User: The target is Holo, from Actinomycetes, possibly a single domain of it: MAIEDGWREVEAWIIDQQDTDSRRAELEPDLDLFETGILTSLQVVELHVVIERAGGQKVDRMQIEPDNFRSLEAIQRKFFPGLLPQASQ

The starting design is a 78-residue minibinder: MSEFERRLRRFVKRAAKDDNILESWLDLKKFFKEYVKELEKSGNLEEAEEARILLAKIEKFFKLEYEILERKKERKNQ

Predicted starting complex, target first:
């Protein structure tokens, strides 16, 4: 319940980071967010705070690693493990 | 929201308008180092160490982003 709402908040935040000219309404779970340019290194600074607020607990700084942020699926698996499988329709 | 988070988010939004990724990264490092000094002066040593760790973690993402951008420049030149 609260975890699913938190995940949806994080997902929406990531979708909103796209440029308005080429914005995708949905992102594939395994799409590489850095290769596509959707996430930048500076945005990770803000994103980990978004994850903490949405999940209601502090993110372990040791888990702030590129492999854990590469895709929606990676973020969901690491920081929202109670949501399996993906909640998207 | 902590004062650090507010200042950091404001900084990141300004830096996102700049196309110079290396300058943006150097400015972020300076922001973090100044914040760590403030924490140490006020006796918040644990929080200062956590900020240091966060900066080190973010550096890994900067390196990834830089490598991606360099690869894209090489592909465009071909």

Where do they meet?

Model: The binder's first two helices touch target Leu42, Val45 and Glu46. Its third runs from target His48 and Arg61, past Phe34 and Ser41, to Glu35. All structures here are computed, and each effect comes from comparing predicted interfaces, with nothing measured.

User: With the starting binder as the reference, what do Glu5→Pro and Phe61→Thr do?

Model: This mutant is expected to be a weaker binder. Binder Phe61, on helix 3, nestles among target Phe34, Ser41, Val44, Ile64, Glu65, Pro66 and Phe69, while the small threonine reaches only Phe34 and Ser41. Proline, on helix 1, loses a salt bridge to target Arg53. Either could contribute.

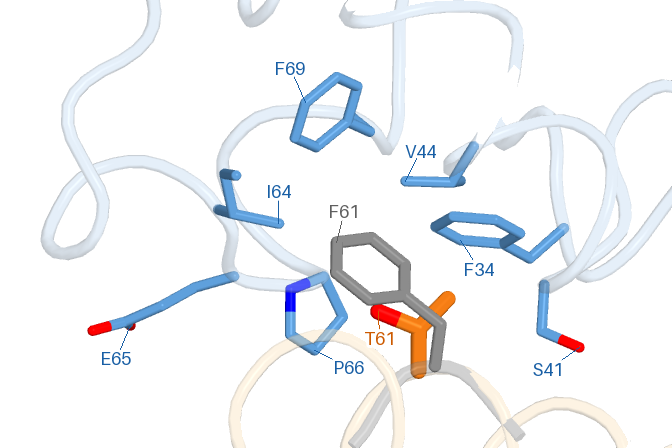
Phe61→Thr, with the old side chain gray, the new one orange, and target residues including Phe34, Ser41 and Phe69 blue. Each close-up shows one of several predicted models, with close polar atoms joined by dashes; the text counts only contacts that most of the models share.

User: What about Lys57→Arg with Phe61→Gln, both on helix 3?

Model: A much weaker binder is expected, with no reliable placement on the target. In the reference, Lys57 lies against target Met62 and Ile64 and pairs with target Glu65. Arginine retains the charge, so polar glutamine in a largely hydrophobic pocket seems the likelier cause.

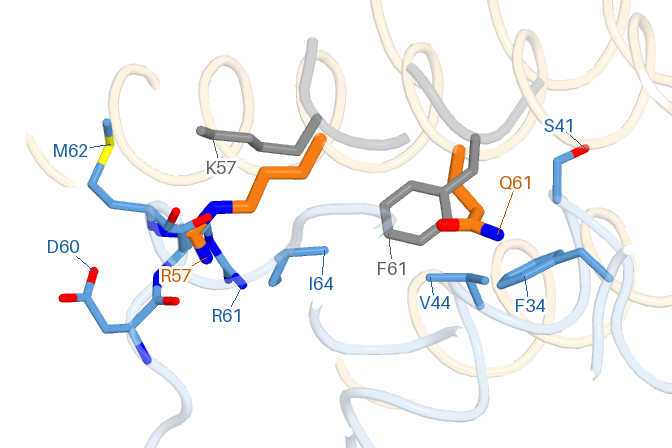
Phe61→Gln and Lys57→Arg overlaid on the reference pose, near target Phe34, Val44, Met62 and Ile64.

User: And Phe61→Ile with Glu65→His?

Model: The pair is expected to bind far more weakly, and its position is uncertain. It removes both the aromatic ring and a helix 3 carboxylate that hydrogen-bonds to the backbone and side chain of target Ser41.

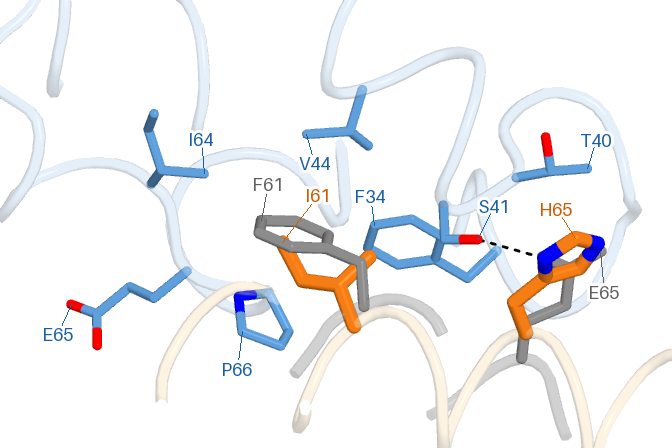
Phe61→Ile and Glu65→His beside target Phe34, Thr40, Ser41 and Val44.

User: How do Leu8→Ile and Lys60→Arg fare?

Model: Expected binding is about unchanged, so the reference stays. Isoleucine keeps helix 1 against target Val45 and adds contact with Glu46. Arginine, like lysine, pairs with target Glu65 and rests on Pro66. Both preserve the original chemistry.

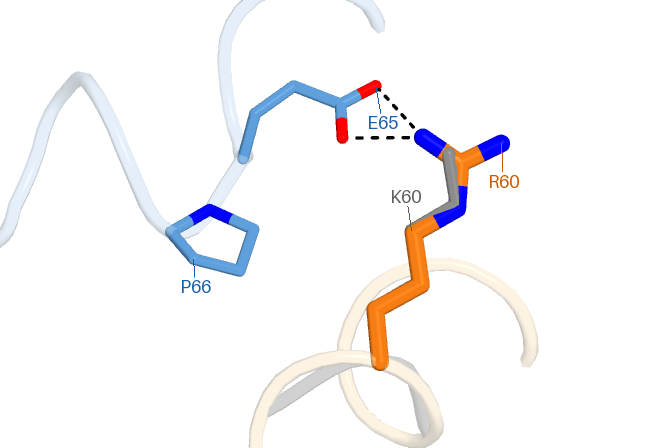
Lys60→Arg with target Glu65 and Pro66.

User: What follows from Glu50→Lys and Ile68→Gly?

Model: This should be a much weaker binder, and the prediction cannot place it reliably. Binder Glu50 pairs with target Lys58, which lysine might repel. Binder Ile68 covers target Phe34 and Glu35, whereas glycine has no side chain and may loosen helix 3.

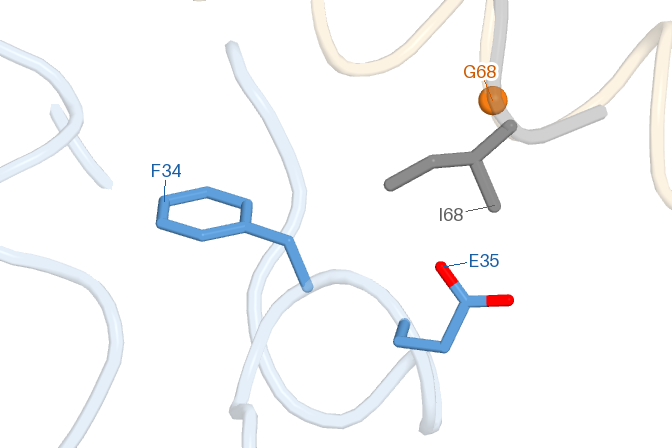
Ile68→Gly overlaid on the reference pose, with target Phe34 and Glu35.

User: What of Phe61→Leu with Phe62→Met?

Model: Far weaker binding is expected, without a dependable bound arrangement. Binder Phe62 only grazes target Ser41, while its neighbor fills the pocket. Both replacements are hydrophobic, suggesting that ring size or shape matters at one or both positions.

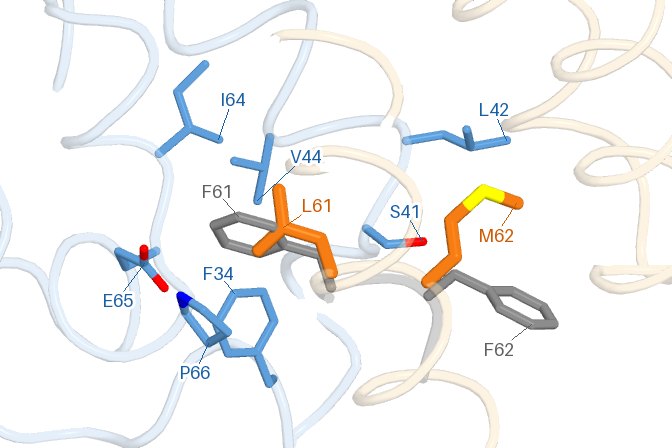
Phe61→Leu and Phe62→Met among target Phe34, Ser41, Leu42 and Val44.

User: And Lys13→Arg on helix 1 with Ser24→Gln on helix 2?

Model: This mutant is expected to be a much stronger binder and becomes the reference. The longer glutamine rests on target Leu42, which serine hardly reaches, while arginine, like lysine, only brushes target Glu46. The backbones of binder Phe61 and Phe62 gain hydrogen bonds to target Ser41, though binder Leu28 leaves target Leu42. The binder may sit better overall, but neither mutation can be credited alone.

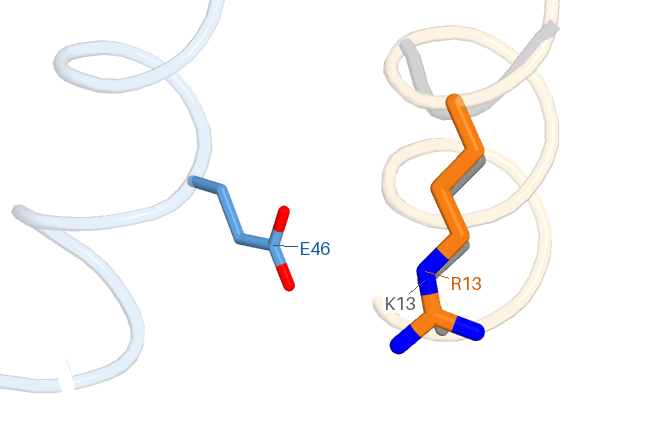
Lys13→Arg beside target Glu46.

User: From there, what do Ala15→Asp and Leu64→Met do?

Model: They are expected to make a weaker binder. Binder Ala15 touches target Leu42, but aspartate makes no lasting contact, plausibly because charge suits that nonpolar surface poorly. Methionine keeps leucine's contacts with target Phe34 and Arg70. Binder Arg9 also loses its salt bridge to target Glu46.

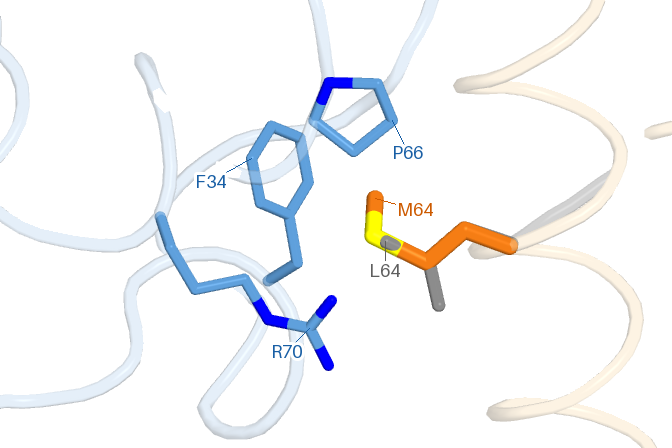
Leu64→Met with target Phe34, Pro66 and Arg70.

User: How about Lys57→Arg with Glu65→Asp?

Model: The expectation is a much weaker binder, which the contacts do not explain. Arginine keeps the salt bridge to target Glu65 and adds hydrogen bonds to the target backbone at Arg61, Met62 and Ile64. The shorter aspartate still hydrogen-bonds to target Ser41.

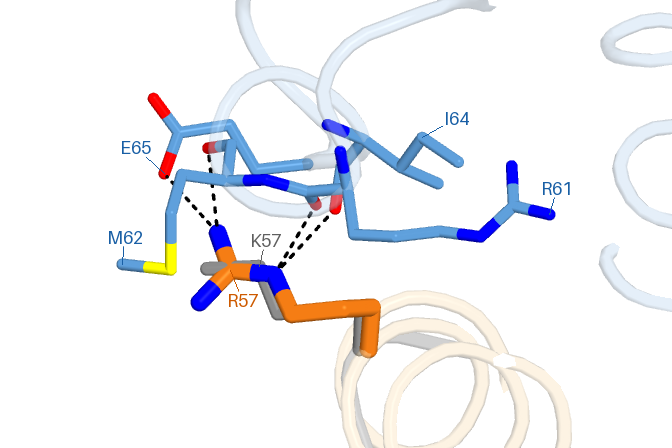
Lys57→Arg beside target Arg61, Met62, Ile64 and Glu65.

User: And Phe61→Met with Arg71→Lys?

Model: Predicted binding is far weaker. Methionine reaches most of the pocket but misses target Phe34, and lysine loses arginine's salt bridge to target Glu35. Binder Phe62 also lets go of target Ser41 and Leu42, so the cost may be spread along helix 3.

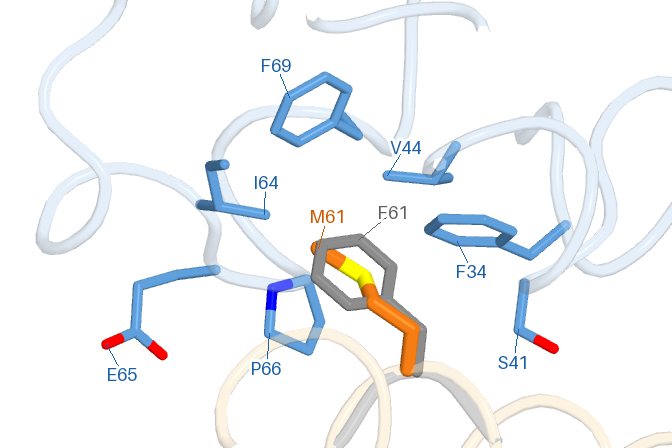
Phe61→Met among target residues including Phe34, Val44, Pro66 and Phe69.

User: What happens with Arg9→Gln and Glu65→Leu?

Model: A much weaker binder is expected, with no trustworthy placement. Glutamine lacks the charge that pairs binder Arg9 with target Glu46, and leucine's side chain cannot hydrogen-bond to target Ser41. Their effects cannot be separated here.

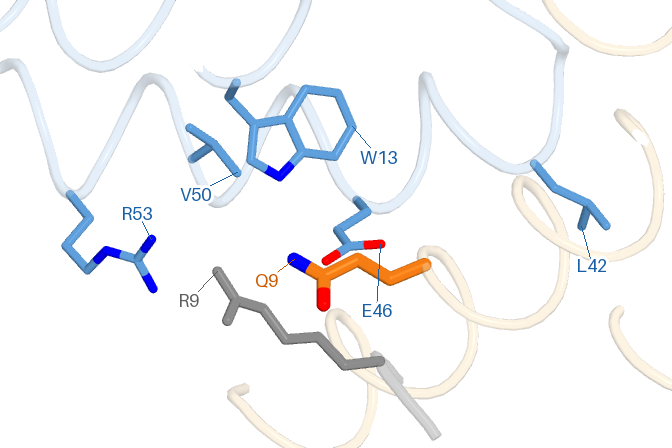
Arg9→Gln overlaid on the reference pose, near target Leu42, Glu46 and Arg53.

User: What about Leu8→Tyr and Leu28→Phe?

Model: Together they are expected to bind much more weakly. Tyrosine keeps contact with target Val45 and hydrogen-bonds to the backbone of Leu42, while phenylalanine on helix 2 finds no steady partner. Binder Glu5, Arg9 and Val12 lose interactions with target Val49, Glu46 and Val45, respectively, suggesting that the added bulk displaces helix 1.

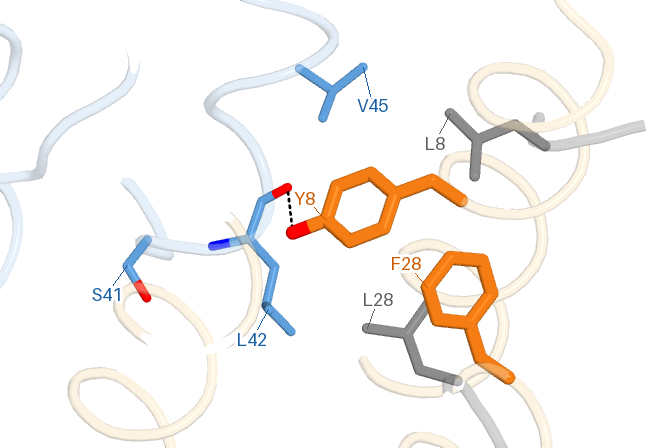
Leu8→Tyr and Leu28→Phe near target Ser41, Leu42 and Val45, with the old binder overlaid on the new pose.

User: And Glu50→Gly with Phe62→Val?

Model: This is expected to be a far weaker binder, and where it sits is unclear. In the current reference, Phe62 lies against target Ser41 and Leu42, while binder Glu50 scarcely meets the target. Valine offers less surface, and both replacements favor helices less, which could unsettle helix 3.

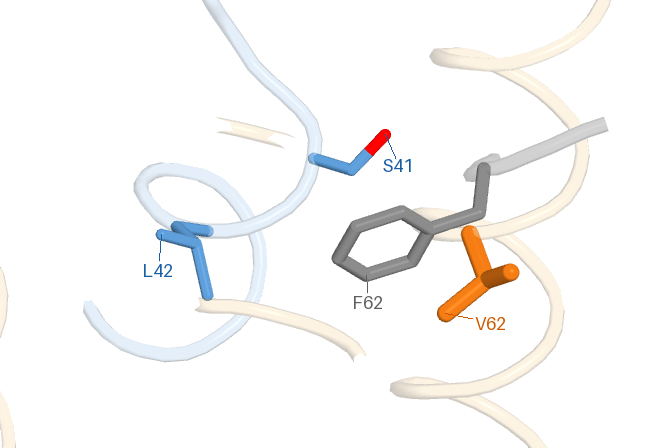
Phe62→Val overlaid on the reference pose, with target Ser41 and Leu42.

User: How do Gln24→Met and Lys57→Phe compare?

Model: Much weaker binding is expected. Methionine still touches target Leu42. Phenylalanine finds new neighbors, including target Val44, His48 and Phe69, but gives up the salt bridge to target Glu65, and helix 1 loses contacts with target Val45 and Val49. The new packing apparently does not compensate.

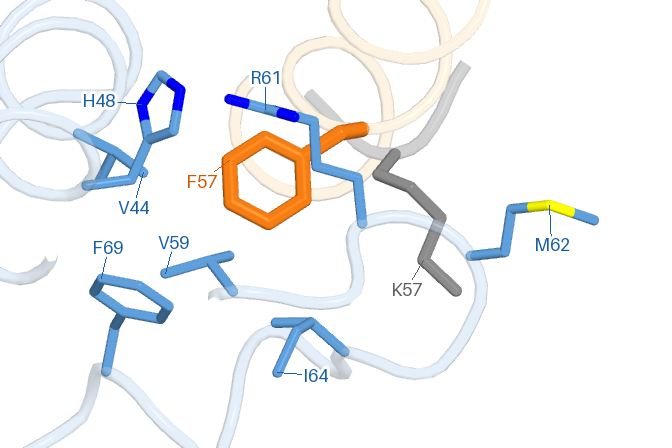
Lys57→Phe among target residues including Val44, His48, Ile64 and Phe69.

User: What do Glu5→Gln and Ala15→Leu do?

Model: They are expected to give a stronger binder, which becomes the reference. Glutamine stays against target Val49 and adds a hydrogen bond to Glu52, an acid that glutamate would tend to repel. Leucine offers target Leu42 more hydrophobic surface than alanine does. Either change to helix 1 could help.

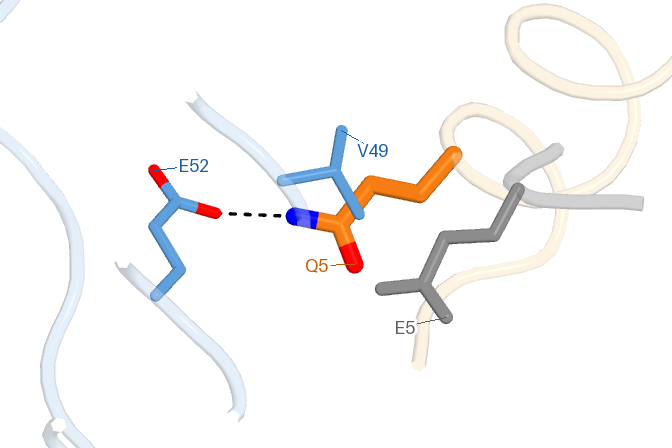
Glu5→Gln with target Val49 and Glu52.

User: And Arg9→Ile with Ala16→Met, on the same helix?

Model: A stronger binder is expected, and both mutations join the reference. Isoleucine keeps contact with target Glu46 and Val49, giving up the salt bridge but removing a positive charge near target Arg53. Methionine settles on target Leu42 and Gln43, where alanine only skims Leu42. The salt bridge thus seems dispensable in this pairing.

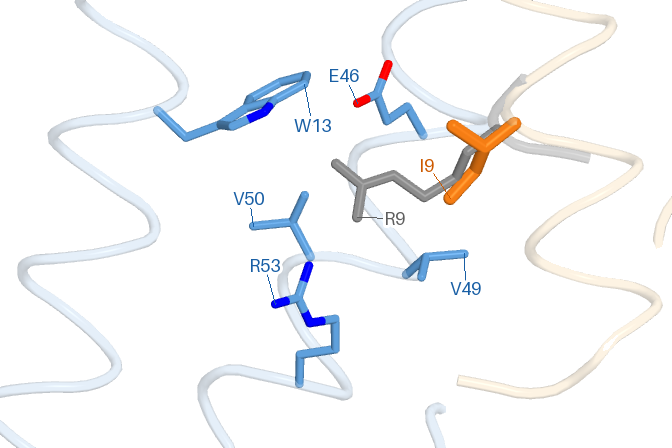
Arg9→Ile near target Glu46, Val49 and Arg53.

User: What about Ile9→Lys and Phe62→Lys?

Model: That mutant is expected to be a much weaker binder. Binder Lys9 loses target Val49, binder Lys62 loses target Leu42, and the backbone hydrogen bonds from binder positions 61 and 62 to target Ser41 disappear. Charged side chains probably substitute poorly for this hydrophobic packing.

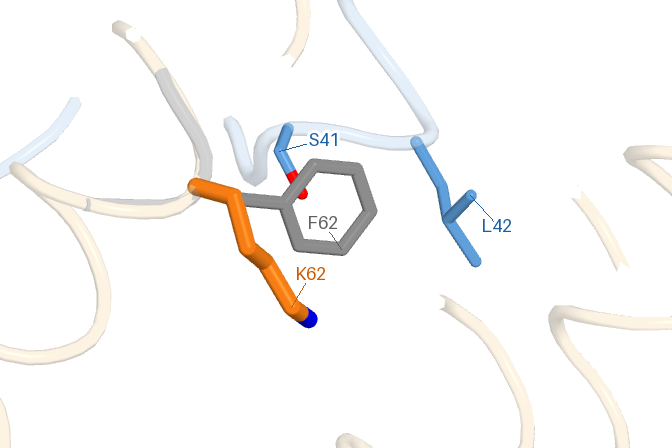
Phe62→Lys beside target Ser41 and Leu42.

User: Which design comes out best?

Model: The one carrying Glu5→Gln, Arg9→Ile, Lys13→Arg, Ala15→Leu, Ala16→Met and Ser24→Gln: MSEFQRRLIRFVRRLMKDDNILEQWLDLKKFFKEYVKELEKSGNLEEAEEARILLAKIEKFFKLEYEILERKKERKNQ

It is expected to be a much stronger binder than the starting design. Its interface is confidently predicted, and its Arg13 now forms a salt bridge with target Glu46.

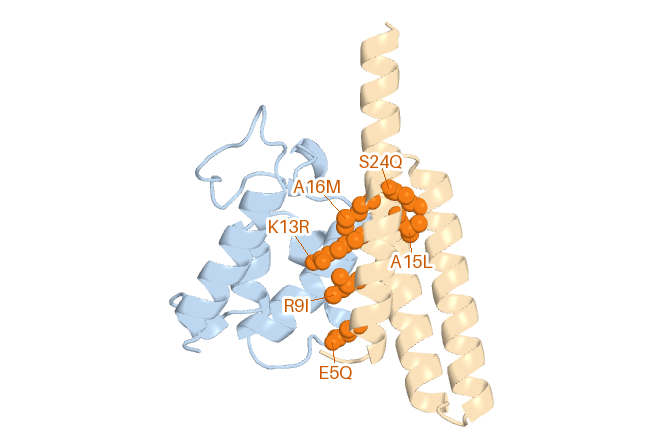
The final complex, with the target pale blue, the binder pale orange, and side chains that differ from the start as orange spheres.

User: So what does this target want from a binder?

Model: On helix 3, the predictions favor Phe61 in the pocket lined by target Phe34, Val44 and Phe69, with binder Phe62 and Glu65 holding target Ser41. They favor keeping binder Lys57 and a lysine or arginine at 60 opposite target Glu65, and binder Ile68 and Arg71 beside target Glu35.

On the other helices, they favor aliphatic side chains at 8, 9 and 12 along target Val45 and Val49, binder Leu15, Met16 and Gln24 around target Leu42, neutral Gln5 facing target Glu52, and Arg13 facing target Glu46.

They disfavor replacing binder Phe61, Phe62 or Glu65, even conservatively, along with aspartate at 15, aromatic bulk at 8 and 28, and glycine in helix 3. Since the mutations all come in pairs, each single-position preference remains an inference.